The target is a cathepsin propeptide inhibitor domain-containing protein from Leptidea sinapis.

Target sequence: MATGRSLSEKPHYKLEDAPQLFEKFIKDYDRKYANDEDRKIHYDAFVRSLEKINKANASNTATFDINKFADYTPEESKHLFGLSKRT

Starting binder: SLYDEAKAFINLAEKAMEKDPKKIEDIVALFLQFLIMNDFDEEEVKEAKPEIKRAKKLIRKLRKMKLISKKTKKTLKDIEKALKDIEKAHQ

Folding the sequences together gives this model.
């Protein structure tokens, strides 16, 4: 587990590092994808999350980082909140 | 919509507080991800204002719970800041 960030530092992710960051994300959260196309869809969503993190962290208000849902598409997120899953 | 998702967050978090506090970490992380990934126009923020207020109140209560990890408390603080930023953009 990585630690040691100062309170004044916010994450900023170079998009050129996205493949390496995605591999670490997969390992950290034990992500499984059905096939190569599914993996690419989630990789693209992960890259969009990095972009949003960078944009949001440029503000002086909030601090954002990669979490376990960073590869979720907007559609997947709506399924977890807007339409309760059975049980 | 921001209204629907804030309402869902509140309902899920309140249920978890009562029945299964370990689920709170996932609920708050997913809500923060939703807030990051979406843009909200003025009408959507206006319609969601009552639920945003309720969500902020619940977040402050959750941050005080002893069973909530330090990581989750930070996530809760970040949600509160994100909601504040969303409201400021559309005063």
């Amino acid at each position: 587990m990585a630690t040691g960030r100062s309170l004044s530092e916010k994450p900023h992710y170079k998009l050129e590092d996205a493949p390496q960051l995605f591999e670490k994300f997969i390992k950290d959260y034990d992500r499984k994808y059905a096939n190569d196309e599914d993996r690419k869809i989630h990789y693209d969503a992960f890259v969009r999350s990095l972009e949003k993190i960078n944009k949001a962290n440029a503000s002086n208000t909030a601090t954002f980082d990669i979490n376990k849902f960073a590869d979720y598409t907007p559609e997947e997120s709506k399924h977890l909140f807007g339409l309760s899953k059975r049980t | 919509s921001l209204y629907d998702e804030a309402k869902a967050f509140i309902n899920l978090a309140e249920k978890a507080m009562e029945k299964d506090p370990k689920k709170i970490e996932d609920i708050v992380a997913l809500f923060l991800q939703f807030l990051i990934m979406n843009d909200f126009d003025e009408e959507e923020v206006k319609e969601a204002k009552p639920e945003i207020k309720r969500a902020k109140k619940l977040i402050r209560k959750l941050r005080k719970m002893k069973l909530i990890s330090k990581k989750t408390k930070k996530t809760l603080k970040d949600i509160e800041k994100a909601l504040k930023d969303i409201e400021k953009a559309h005063q």

All structures and binding outcomes here are predictions from a modeled interface, not measurements.

## Round 1

Does the binder mutation Phe34Met sacrifice binding strength? No, predicted strength is preserved. Neither side chain at this helix 2 position makes steady contact with the target. The starting design remains the current lead.

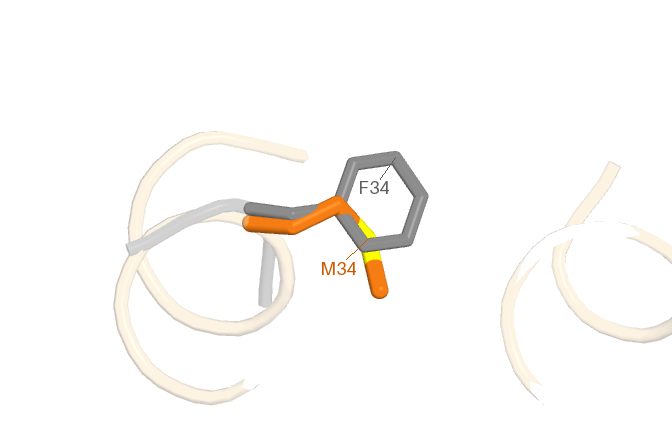
Phe34Met, with the old side chain gray and the new one orange; target residues, blue elsewhere, are too distant to be drawn. Here and below, any dashes link polar atoms that lie close in one sampled model; only those that persist from model to model count as bonds in the text.

## Round 2

Do Ala8Leu and Gln33Arg damage the interface? Yes, predicted binding suffers, and both are dropped. Leu8 in helix 1 adds contact with target Leu80. Arg33 in helix 2 keeps glutamine's hydrogen bond to target Ser49 and adds others, but binder Ala29 loses its backbone bond to target Asn67. The larger side chains may disturb the fit nearby.

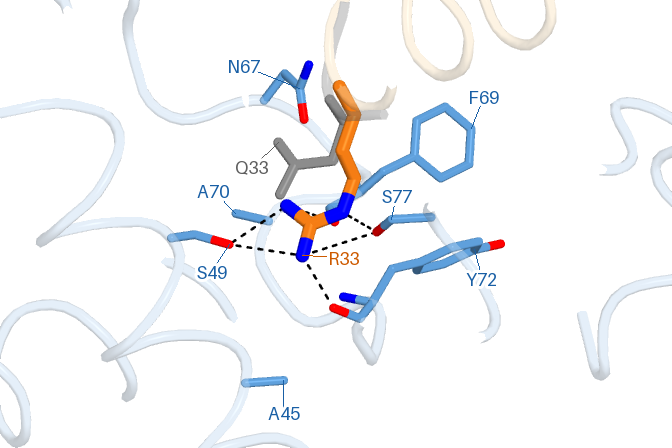
Gln33Arg among target Ser49, Phe69, Tyr72 and Ser77.

## Round 3

Is Phe9Glu enhancing, neutral or detrimental for affinity? Strongly detrimental, by prediction, so it is discarded. Phe9 in helix 1 only grazes target Phe81, yet with glutamate the binder cannot be placed reliably. Replacing an aromatic ring with a charge may upset the binder's own packing.

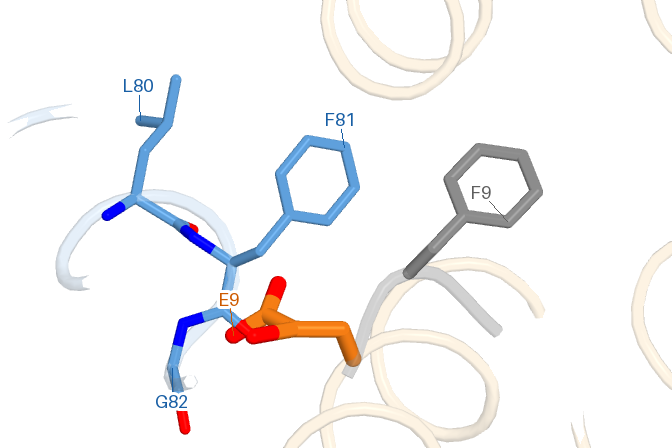
Phe9Glu beside target Leu80, Phe81 and Gly82.

## Round 4

Should Leu12Asn be avoided? No, it boosts predicted binding and enters the current lead. Leu12 in helix 1 rests against target Phe81, whereas the polar asparagine only brushes target His79 and Leu83. These contacts do not explain the gain.

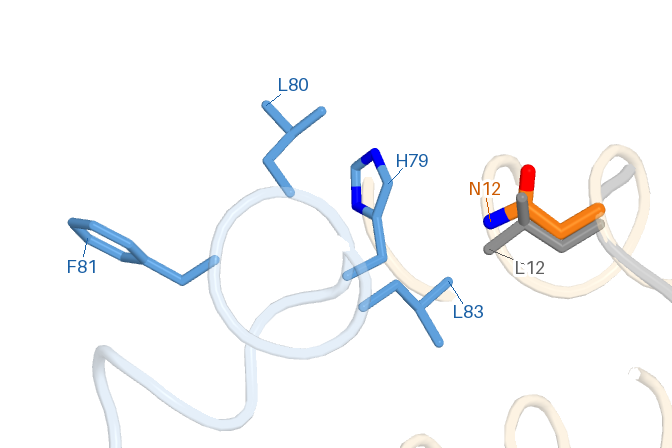
Leu12Asn near target His79, Phe81 and Leu83.

## Round 5

Does Phe34Met cost binding strength now that Asn12 is present? No, computed strength is about the same. Position 34 trades contact with target Lys78 for target Ser77, apparently an even exchange. The current lead stays.

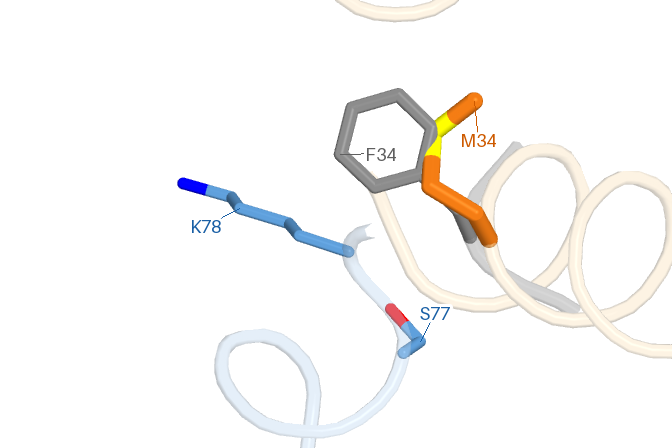
Phe34Met beside target Ser77 and Lys78.

## Round 6

Would Leu32Ser with Ala82Phe harm the interface? No, modeled binding benefits, and both carry forward. Shrinking position 32 in helix 2 nearly removes its contact with target Phe64, while Phe82 reaches that ring from helix 4, as alanine did not. Binder Ile36 gains target Ile53 and Ala56, and binder Asp39 moves its salt bridge from target Lys52 to Lys55. Serine may make room for aromatic packing, though neither mutation is tested alone.

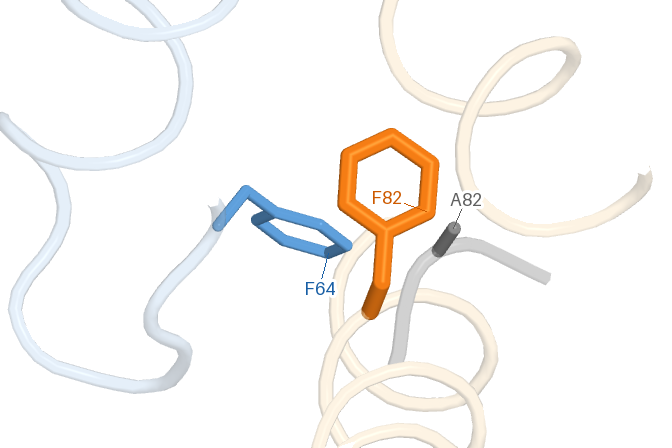
Ala82Phe next to target Phe64.

## Round 7

How would you classify Asp26Ser with Leu30Asp: enhancing, neutral or detrimental? Severely detrimental to predicted affinity, so neither is kept. In helix 2, the salt bridge to target Lys68 passes from position 26 to Asp30, which lacks leucine's contact with target Leu80. The binder shifts, losing hydrogen bonds to target Asn67 and Ser49. A carboxylate probably suits this nonpolar patch poorly.

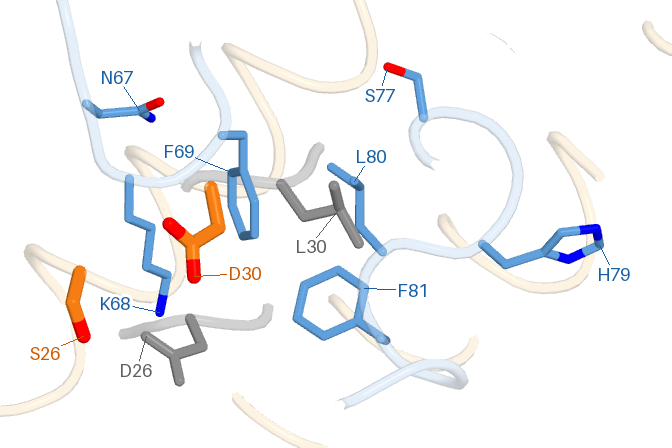
Leu30Asp and Asp26Ser with target Lys68, Phe69 and Leu80.

## Round 8

Should Ile36Phe with Met37Asn be avoided? Yes, predicted binding drops sharply, and the current lead stands. In helix 2, Phe36 gains target Ser49 but loses Ala56. Met37 lies against target Arg48, Ser49 and Lys52, a surface the shorter asparagine hardly reaches. Lost packing, added bulk or both could be responsible.

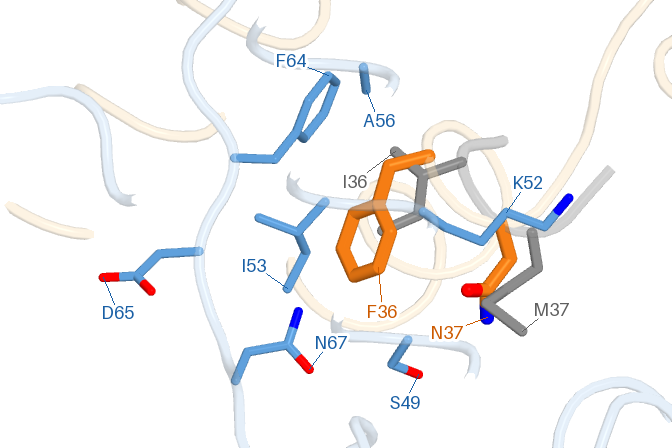
Ile36Phe and Met37Asn near target Ser49, Lys52, Ile53 and Phe64.

## Round 9

Do Met37Tyr and Asp78Met sacrifice binding strength? Yes, predicted strength falls steeply, and both are rejected. Tyr37 keeps target Arg48 but exchanges Ser49 and Lys52 for Pro74. In helix 4, Asp78 hydrogen-bonds to the backbone of target Thr63, while methionine offers only packing. Either loss may matter.

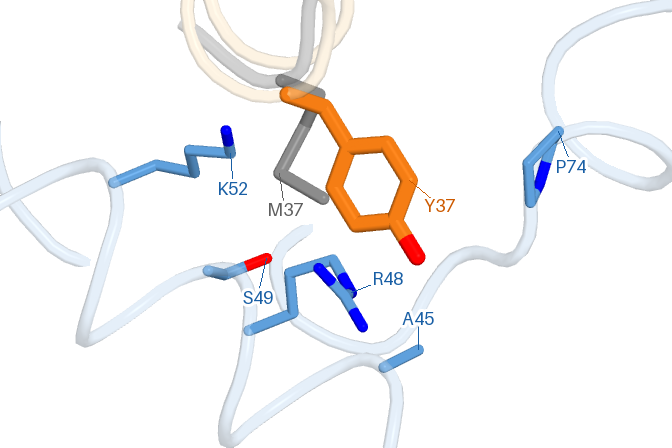
Met37Tyr among target Arg48, Ser49, Lys52 and Pro74.

## Round 10

Can you tell whether Asp26His with Ile36Val damages the interface? Binding is expected to hold. His26 replaces the salt bridge to target Lys68 with a hydrogen bond. Val36 loses target Ala56 but retains Lys52, Ile53 and Phe64. Both seem to preserve the essential chemistry, and the current lead is unchanged.

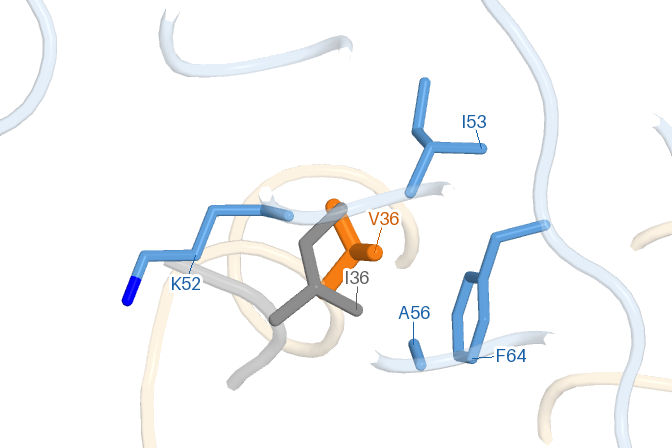
Ile36Val with target Lys52, Ile53, Ala56 and Phe64.

## Round 11

Is Ala8Arg with Phe34Met enhancing, neutral or detrimental? Enhancing for predicted affinity, and both join the current lead. Ala8 scarcely reaches target Leu80, whereas the long arginine hydrogen-bonds to the target backbone at Ser77 and Leu80 and lies against Lys78. Met34 adds contact with target Ser77. Since Phe34Met alone is neutral in earlier designs, arginine plausibly contributes, although the two may cooperate.

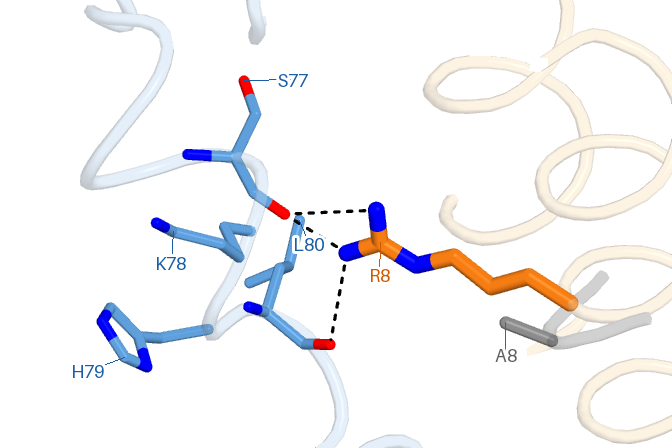
Ala8Arg beside target Ser77, Lys78, His79 and Leu80.

## Round 12

Should Leu30Ile with Met37Tyr be avoided? Yes, computed binding drops, so neither stays. Ile30 keeps leucine's partners and adds target Ser77. Tyr37 again gives up target Ser49 and Lys52, despite a backbone bond to Arg48, and binder Arg8 loses its bond to target Ser77. A rigid ring may follow this surface less well than flexible methionine, but tyrosine is never tested alone.

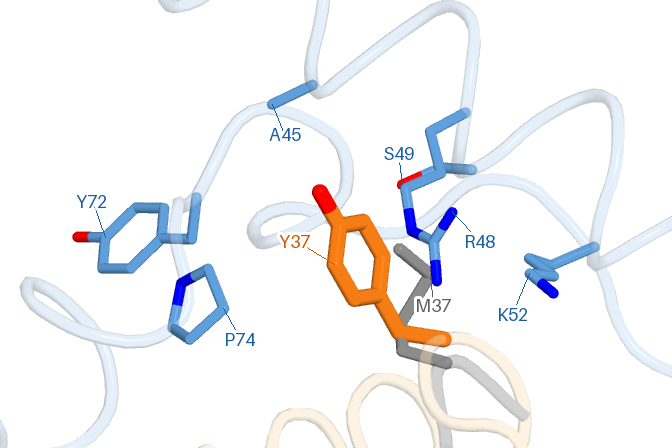
Met37Tyr near target Arg48, Ser49, Lys52 and Pro74.

## Round 13

Do Ala29Leu and Phe82Ile give up binding strength? Yes, modeled strength declines, and both are set aside. Leu29 in helix 2 keeps the backbone bond to target Asn67 and adds packing on Asn67 and Lys68. Ile82 retains target Phe64 but loses Asn60, and binder Asp85 loses its bond to the backbone of target Thr61. The helix 4 losses may outweigh the added packing.

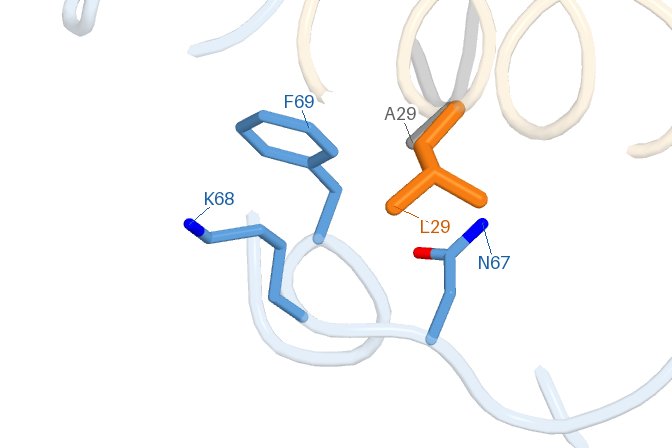
Ala29Leu against target Asn67, Lys68 and Phe69.

## Round 14

Would Asn12Leu with Ala29Gln damage the interface? No, predicted binding holds, leaving the current lead in place. Leu12 regains target Phe81, and Gln29 keeps the backbone bond while spreading onto target Asn67 and Lys68. Binder Arg8 and Asp26 lose some packing, so gains and losses may cancel.

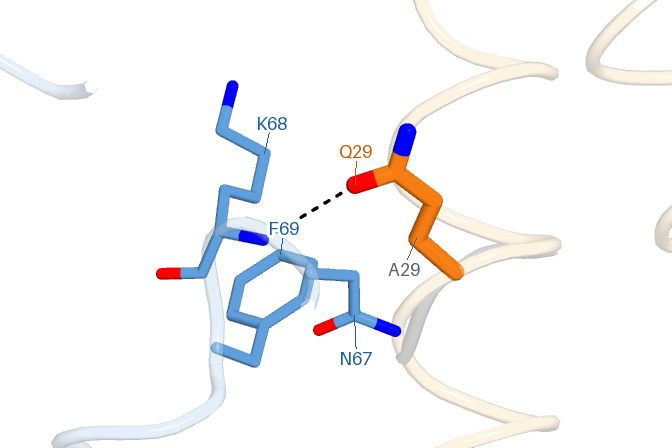
Ala29Gln against target Asn67, Lys68 and Phe69.

## Round 15

Which describes Arg8Tyr with Asp85Leu: enhancing, neutral or detrimental? Detrimental to computed affinity, so neither is adopted. Tyr8 bonds to the target backbone at Leu80 but not Ser77. Leu85 in helix 4 touches target Asn60 but cannot make aspartate's hydrogen bonds to Thr61. The new packing seems a poor substitute for these polar links.

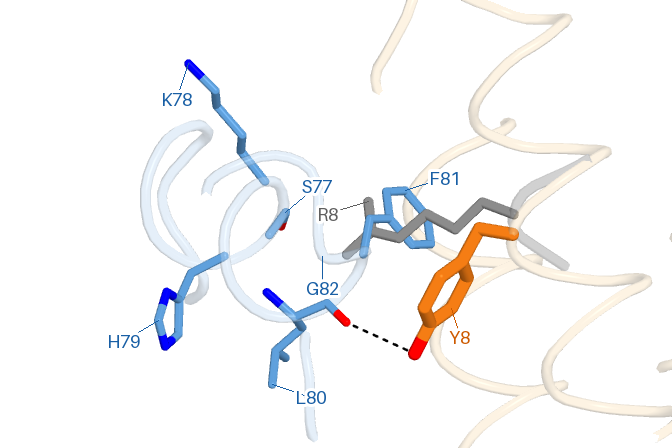
Arg8Tyr beside target Ser77, Lys78, Leu80 and Phe81.

## Round 16

Should Asp26Gln with Asp78Trp be avoided? Yes, predicted binding falls greatly, and both are discarded. The aspartates supply a salt bridge to target Lys68 and a hydrogen bond to the backbone of target Thr63. The variant has no reliable placement, so its contacts are unknown. Because position 26 tolerates histidine in round 10, bulky tryptophan is a plausible but unproven cause.

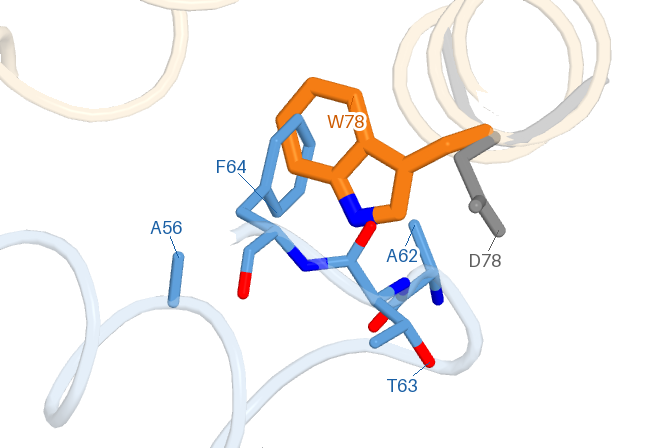
Asp78Trp, overlaid on the earlier design's pose, near target Ala62, Thr63 and Phe64.

## What the predictions favor

The best design carries Ala8Arg, Leu12Asn, Leu32Ser, Phe34Met and Ala82Phe. It has a confidently modeled interface and is predicted to bind far better than the start.

Final binder: SLYDEAKRFINNAEKAMEKDPKKIEDIVALFSQMLIMNDFDEEEVKEAKPEIKRAKKLIRKLRKMKLISKKTKKTLKDIEKFLKDIEKAHQ

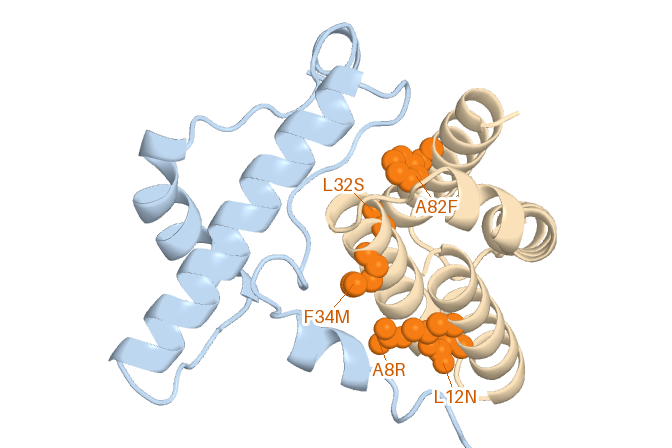
The final complex, with the target pale blue, the binder pale orange and the mutated side chains as orange spheres.

The predictions favor a nonpolar face on binder helix 2: Leu30 against target Phe69, Leu80 and Phe81, isoleucine or valine at 36 against target Ile53 and Phe64, and flexible Met37 along target Arg48, Ser49 and Lys52. Aromatic Phe82, paired with small Ser32, also covers target Phe64.

Polar links surround this packing. Binder Arg8, alongside Met34, reaches the target backbone, while binder Gln33, Asp78 and Asp85 bond to target Ser49, Thr63 and Thr61, respectively. Position 26 suits a polar partner for target Lys68, and the backbone at 29 holds target Asn67.

The predictions disfavor acidic replacements at 9 and 30, tyrosine or asparagine at 37, and nonpolar replacements at 78 and 85, though most of this evidence comes from paired mutations. Extra contacts do not guarantee better predicted binding, especially when existing hydrogen bonds are lost.